The target was a TfoX N-terminal domain-containing protein from Paracoccus, possibly a single domain of it, and the binder was a minibinder of 82 residues.

Target sequence: MARDRQTEELLREALLAALPRGTQLAERPMFGAQGFMLHGNLIGAASDRGVMLRVGKDAMPDALDLPGVGPMEMSGRTMGGFVRADETAHDDPDTLSRLTALAAAATLSLPPK

Starting binder: PPPLSPEERAEFERRMRRELREAEREYLRERGRPLPPEPPEPDEIDPDLEFLLGLYYMKYPAPGPLPPNMPTPREILEMYFQ

Predicted structure:
């Protein structure tokens, strides 16, 4: 898994558009992905494997109805509240905008770390 | 080294999660920070750490060999907390 600077830029801009103006969005490299942090909580990541987003368990059905969006899995287990978006999703501005809106709502509801 | 079976890999991952949970509690205690409530399951961890492990396992999927130079729980926490 390697960096994908175009996908990182798409995700960065979509996250900032979904968040209040002036929000500080931190970034950290994580195993070849670029991780995005909001008040100390992970909101998402981007790599050559796509976009990964915390949408929260309540928003999972809405997110999974979008084309190119699936659950994020670890060793065949679904990680509740996290999705992976492929090129079909993250290259569609409307789909990416919906996903980042769900991620912003879920992550802003968390206490700061 | 030979590749782990899917079951062997799953057991390794459960052990890593338990170790990471204990390491997180020690890490926060060292910094004088409040400890979060203990999750009910012994291998349940903070969702952010689960996400971070999920990124790691996307790079090294099962079944397959474990990568050389596996990160320690401490190295994972330093990546997460800076």
């Amino acid at each position: 898994m390697a960096r994908d600077r175009q996908t990182e830029e798409l995700l960065r801009e979509a996250l900032l558009a979904a968040l209040p103006r002036g929000t500080q969005l931190a970034e950290r490299p994580m195993f070849g992905a670029q991780g995005f942090m909001l008040h100390g909580n992970l909101i998402g990541a981007a790599s050559d494997r796509g976009v990964m987003l915390r949408v929260g368990k309540d928003a999972m059905p809405d997110a999974l109805d979008l084309p190119g969006v699936g659950p994020m899995e670890m060793s065949g287990r679904t990680m509740g509240g996290f999705v992976r978006a492929d090129e079909t999703a993250h290259d569609d501005p409307d789909t990416l905008s919906r996903l980042t809106a769900l991620a912003a709502a879920a992550t802003l509801s968390l206490p700061p770390k | 080294p030979p590749p782990l079976s899917p079951e062997e890999r799953a057991e390794f991952e459960r052990r890593m999660r338990r170790e990471l949970r204990e390491a997180e509690r020690e890490y926060l205690r060292e910094r004088g920070r409040p400890l979060p409530p203990e999750p009910p399951e012994p291998d349940e961890i903070d969702p952010d750490l689960e996400f971070l492990l999920g990124l790691y396992y996307m790079k090294y999927p099962a079944p397959g060999p474990l990568p050389p130079n596996m990160p320690t729980p401490r190295e994972i926490l330093e990546m997460y907390f800076q």

The target's site spanned strands and loops rich in methionine and other hydrophobic residues, including Met30, Phe31, Leu42, Met72, Met74, Met79 and Phe82, with Arg54, Arg77 and Lys113 supplying positive charge. The starting binder, the first reference, met it mainly through its second helix. All structures and binding effects here were a model's plausible estimates, and none was measured.

## Design 1: R14Y+Y80D

Given R14Y+Y80D, the binder was predicted to bind worse. Its Tyr80 had packed on target Met37 and Leu42 and hydrogen-bonded to Lys113 and the Gly40 backbone, whereas the short Asp80 only grazed target Arg28. Binder position 14 made no steady contact either way, so losing the tyrosine was the likelier cause.

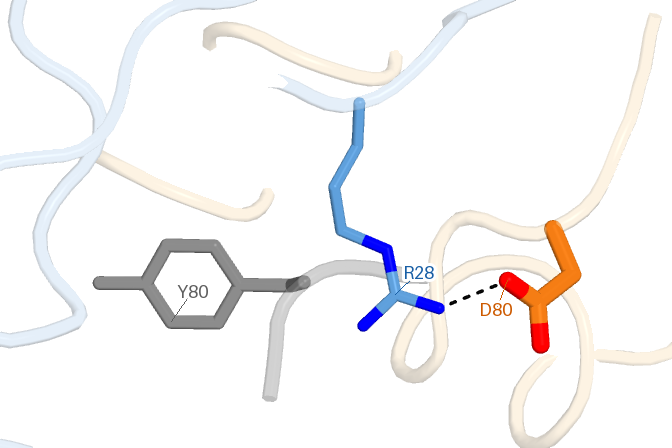
Y80D near target Arg28, with the old binder laid onto the new pose (in close-ups, old side chains are gray, new ones orange and target residues blue). Only one of the repeated predictions is pictured each time, with dashes for its possible hydrogen bonds; some don't hold up in repeat predictions, and the text doesn't count them.

## Design 2: F51M+Y57M

Edited by F51M+Y57M, the binder was expected to bind more strongly, and this became the reference. Its Met51 kept the phenylalanine's contacts with target Leu42, Met72 and Phe82, gave up Gly44, Ala45 and Met52, and reached Met79. Binder Met57 lay against target Met74, as the tyrosine had. Flexible methionines may have fitted this surface better than rigid rings, though neither substitution was tested alone.

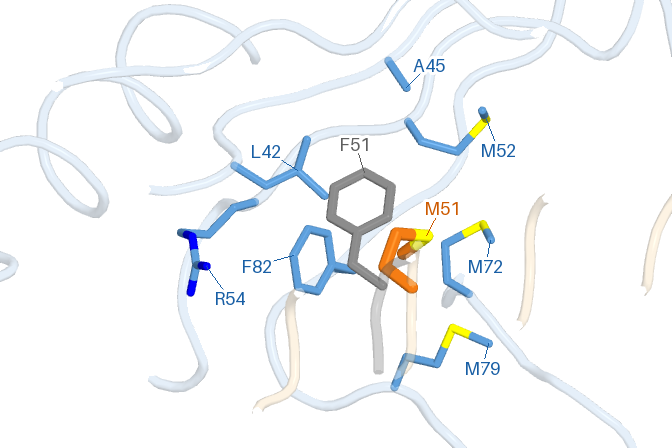
F51M among target Leu42, Ala45, Met52, Arg54, Met72, Met79 and Phe82.

## Design 3: E44A+E50D

With E44A+E50D, predicted binding stayed about level, leaving the reference unchanged. Binder Asp50 preserved the glutamate's salt bridge to target Arg77 and also touched target Met79, so a shorter acid seemed sufficient. Binder position 44, in a loop, had no steady contact before or after.

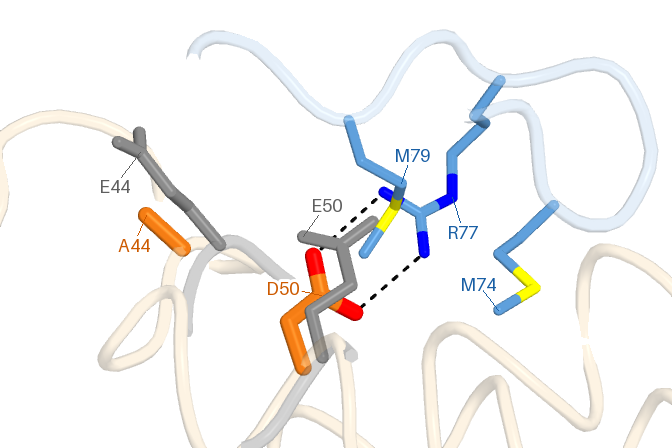
E50D and E44A, with target Met74, Arg77 and Met79.

## Design 4: R17A+L53A

The model suggested that R17A+L53A severely hindered recognition, and it could not place the binder reliably. Binder Leu53 had rested on target Met74, while binder Arg17 sat near the like charge of target Arg77. Any relief of repulsion was perhaps outweighed by lost packing or lost support between the binder's helices.

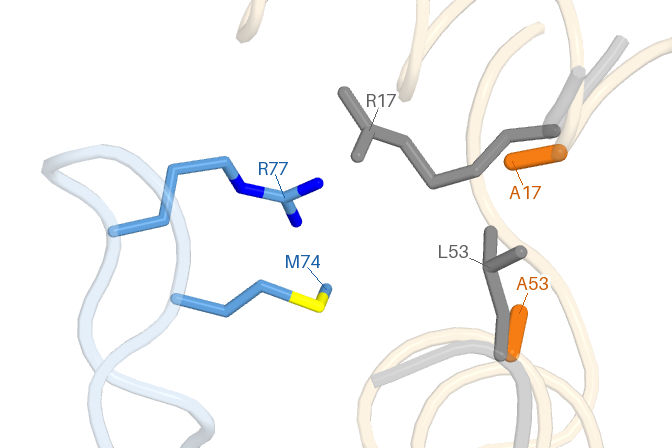
R17A and L53A, with target Met74 and Arg77.

## Design 5: D48F+Y56E

Given D48F+Y56E, the binder was expected to bind far worse, and its position became uncertain. Its Asp48 had formed salt bridges with target Arg54 and Lys113 and a hydrogen bond to the Leu42 backbone, none of which a phenylalanine side chain could supply. Meanwhile, a charge replaced the binder's Tyr56 ring against target Phe31. Either change could have been responsible.

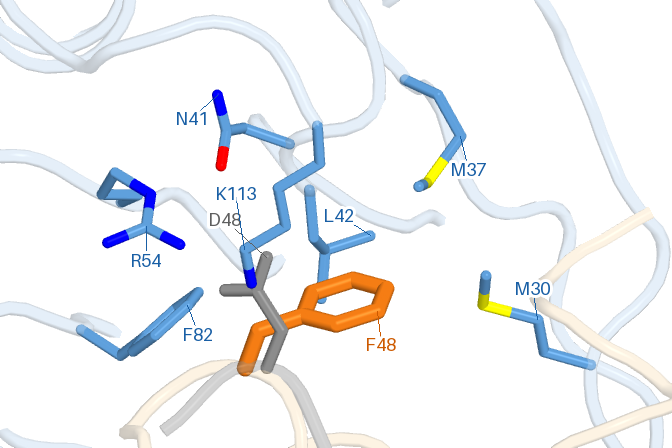
D48F laid onto the earlier pose, near target Met30, Leu42, Arg54 and Lys113.

## Design 6: L55K+Y56E

Edited by L55K+Y56E, the binder was predicted to bind much less strongly, with no dependable placement. Its Leu55 had nestled against target Met1, Met30, Ala33 and Ala45, and its Tyr56 against target Phe31. Burying charges on this nonpolar patch was probably costly. Y56E was shared with Design 5, but its own effect was never isolated.

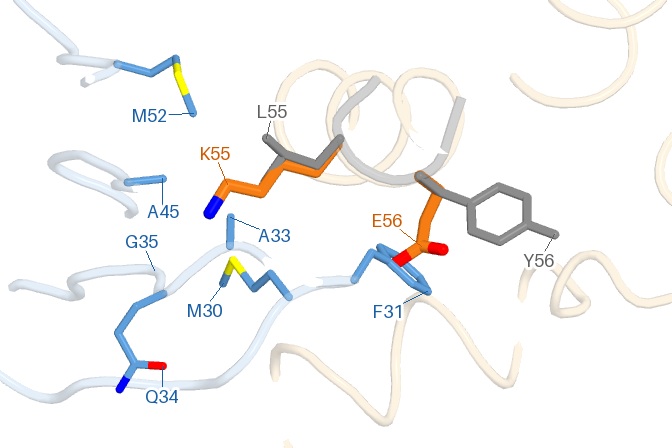
L55K and Y56E laid onto the earlier pose, near target Met30, Phe31, Ala33 and Ala45.

## Design 7: D43F+E44M

With D43F+E44M, binding was expected to decrease. Neither binder loop position touched the target steadily before or after, and contacts were even gained elsewhere, so they did not explain the result. Since alanine had been tolerated at 44, losing Asp43 or exposing larger hydrophobic groups may have mattered.

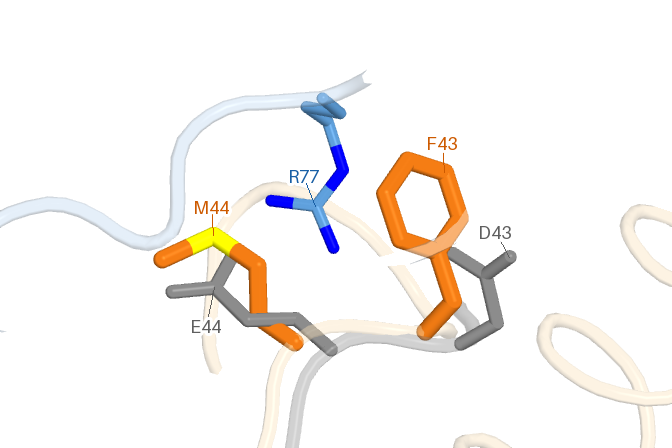
D43F and E44M, with target Arg77.

## Design 8: R17F+E50G

The model suggested that R17F+E50G weakened recognition. Binder Phe17 replaced the arginine's like-charge approach with packing on target Met74, Arg77 and Met79, but binder Gly50 lost the salt bridge to target Arg77. Binder Asp43 paired with that arginine instead, apparently without compensating. Glycine may also have loosened the second helix.

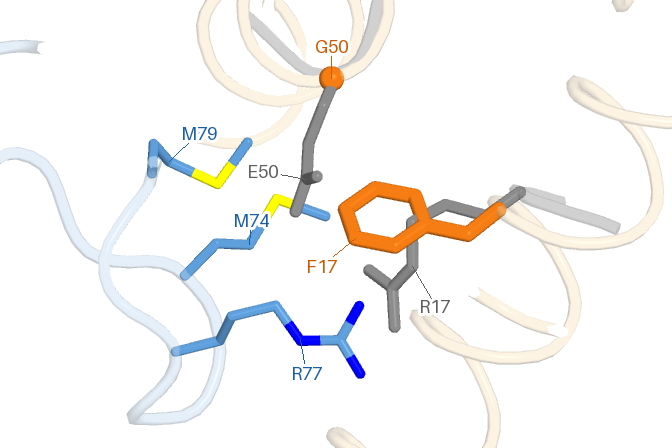
R17F and E50G, with target Met74, Arg77 and Met79.

## Design 9: R17E+M57F

Given R17E+M57F, the binder was predicted to bind worse. Its Glu17 turned the like-charge pairing with target Arg77 into a salt bridge, and its Phe57 still met target Met74. However, binder Leu55 lost target Ala33, and binder Met79 lost target Met30. The attractive new charge pair may not have offset that poorer packing.

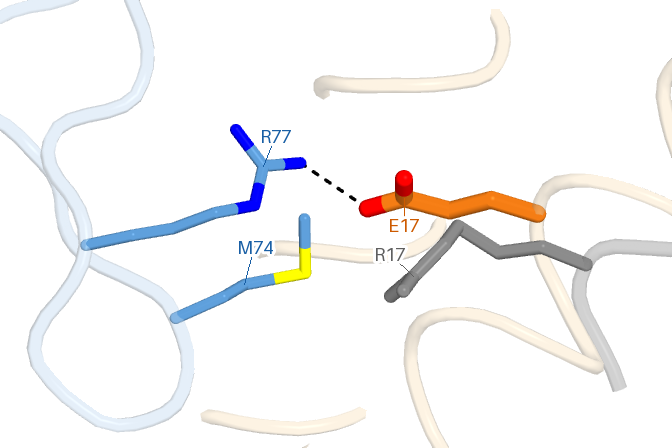
R17E, with target Met74 and Arg77.

## Design 10: L52A+M58G

Edited by L52A+M58G, the binder was expected to bind far less strongly. Its Ala52 scarcely reached target Met30 and Phe31, which the leucine had covered. Binder Gly58 kept the backbone hydrogen bond to target Arg49 but lost the methionine's packing on target Met1 and Arg49. Both truncations probably left gaps in the interface.

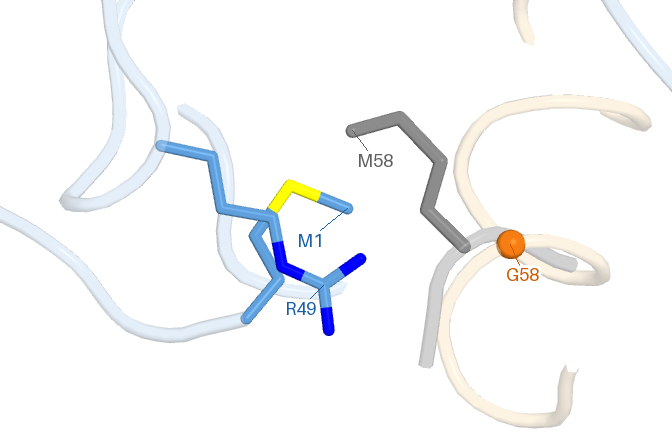
M58G, with target Met1 and Arg49.

## Design 11: R21A+L52V

With R21A+L52V, predicted binding increased, and this became the reference. Binder Val52 held the leucine's contacts with target Met30 and Phe31, suggesting that valine was large enough where alanine had fallen short. Binder position 21 had no steady contact in either form. The contacts offered no clear reason for the gain, and neither substitution could be credited alone.

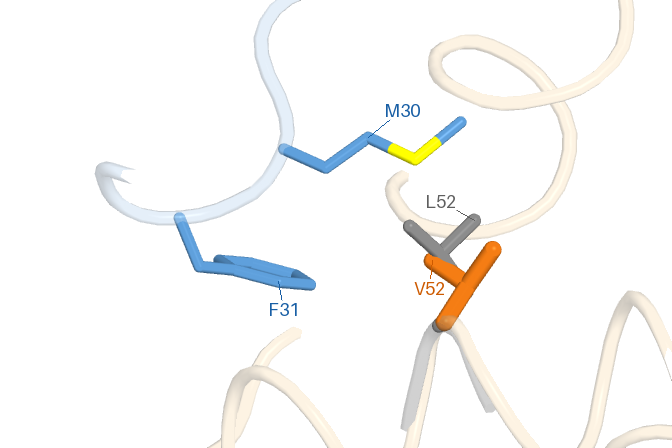
L52V against target Met30 and Phe31.

## Design 12: P63G+F81Y

The model suggested that P63G+F81Y left recognition essentially unaffected, so the reference stood. Binder loop position 63 made no steady contact, and binder Tyr81 merely brushed target Arg28, as the phenylalanine had. The added hydroxyl apparently found no useful partner.

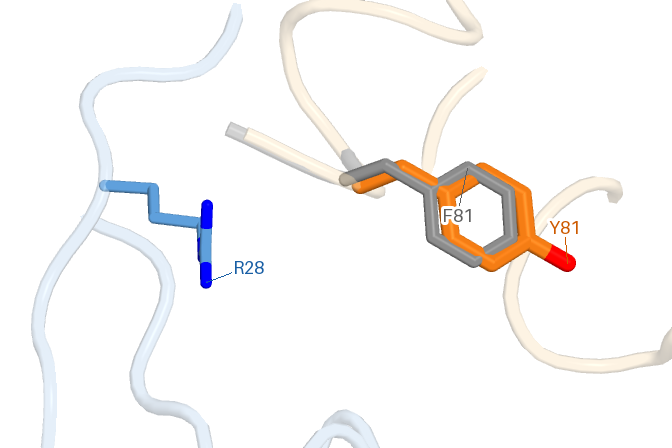
F81Y near target Arg28.

## Design 13: R15Y+E41N

Given R15Y+E41N, the binder was predicted to bind worse. Neither its helical position 15 nor its loop position 41 engaged the target steadily, before or after. The contacts did not account for the decline, which may have arisen within the binder's fold.

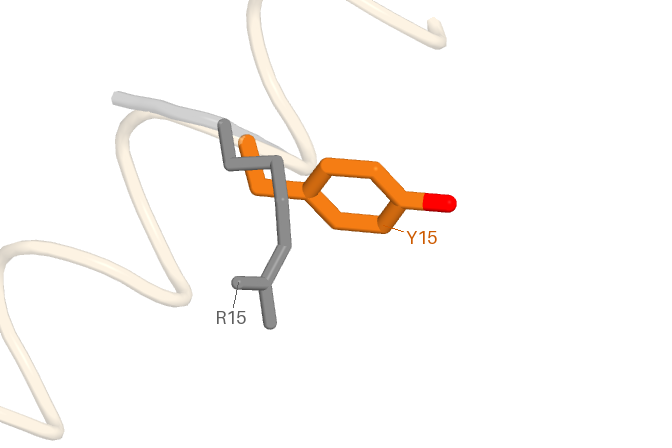
R15Y, with no target residue close enough to be drawn.

## Design 14: D46E+E50W

Edited by D46E+E50W, the binder was predicted to bind less strongly. Its Glu46 retained the salt bridge to target Lys113. Binder Trp50 spread over target Met74, Arg77 and Met79 but gave up the salt bridge to Arg77, which binder Asp43 again took over. As in Design 8, extra packing seemed a poor exchange for the acid at 50.

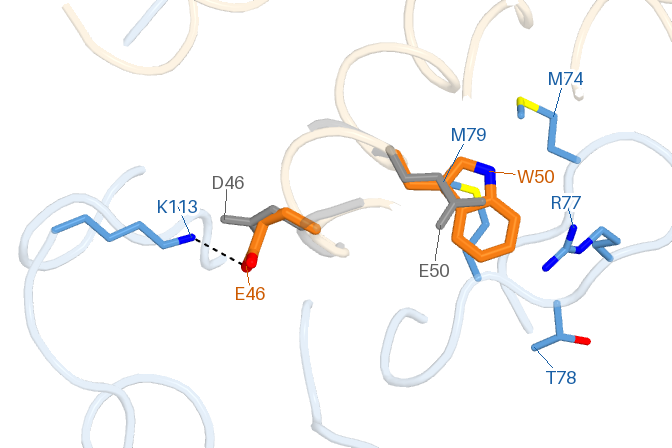
E50W and D46E, with target Met74, Arg77, Met79 and Lys113.

## Design 15: E50D+Y56F

With E50D+Y56F, binding was expected to remain about level, and the reference was kept. Binder Asp50 maintained the contacts with target Arg77 and Met79, and binder Phe56 still leaned on target Phe31. The tyrosine's hydroxyl therefore appeared dispensable.

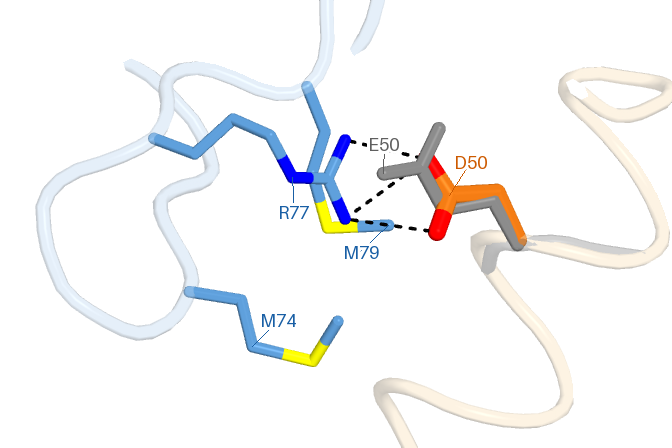
E50D, with target Met74, Arg77 and Met79.

## Design 16: I76Q+F81P

The model suggested that I76Q+F81P greatly hindered recognition. Binder Gln76 and Pro81 packed on target Phe31 and Arg28, respectively, which their predecessors had only grazed. But the binder shifted, its Pro71 losing target Phe31 and its Met79 losing target Met30. A polar replacement for isoleucine, or a helix-breaking proline, may have disturbed the third helix.

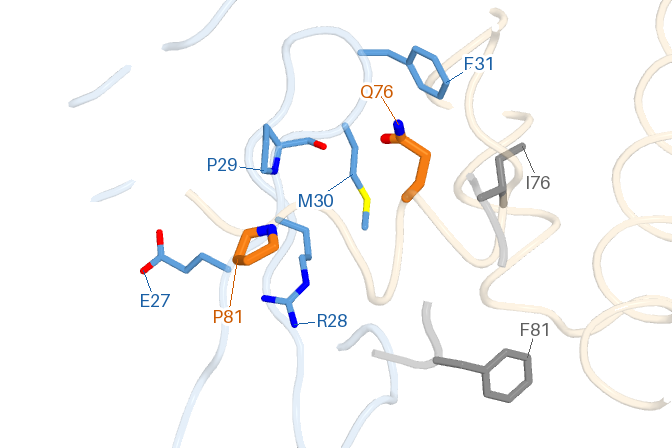
I76Q and F81P near target Arg28, Met30 and Phe31, with the old binder laid onto the new pose.

## The final design

Design 11 was the best overall, carrying R21A+F51M+L52V+Y57M. It was predicted to bind far better than the starting binder, with a confidently modelled interface.

Final binder: PPPLSPEERAEFERRMRRELAEAEREYLRERGRPLPPEPPEPDEIDPDLEMVLGLYMMKYPAPGPLPPNMPTPREILEMYFQ

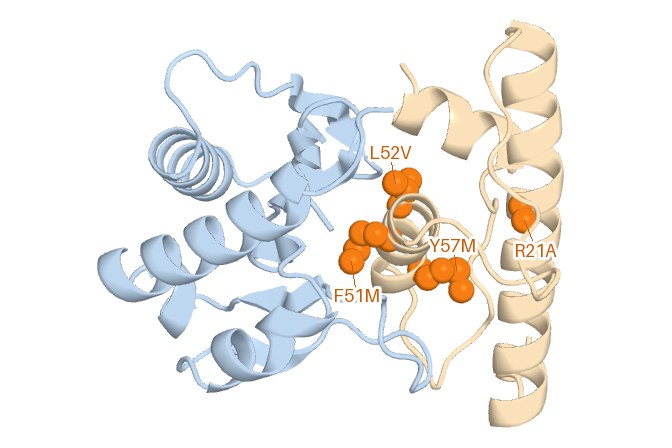
The final complex, with the target pale blue, the binder pale orange and side chains differing from the start as orange spheres.

## What the predictions favored

Because substitutions came in pairs, preferences at single positions remained inferences. The predictions favored a hydrophobic face on the binder's second helix: Met51 against target Leu42, Met72, Met79 and Phe82; Val52 and Leu55 over target Met30; an aromatic ring at 56 on target Phe31; Met57 on target Met74; and Met58 beside target Arg49.

Around that face, they favored binder acids opposite the target's positive charges: Asp46 at Lys113, Asp48 at Arg54 and Lys113, and glutamate or aspartate at 50 facing Arg77. In the binder's third helix, Met79 covered target Met30 and Phe31, while Tyr80 combined packing with hydrogen bonds.

The predictions disfavored charges on the hydrophobic face, truncating its side chains to alanine or glycine, removing the acids at 48 or 50, and proline in the third helix. Every design that replaced binder Arg17 was also predicted to fare worse, despite that residue's closeness to target Arg77, so an apparent charge conflict was not by itself a reason to substitute.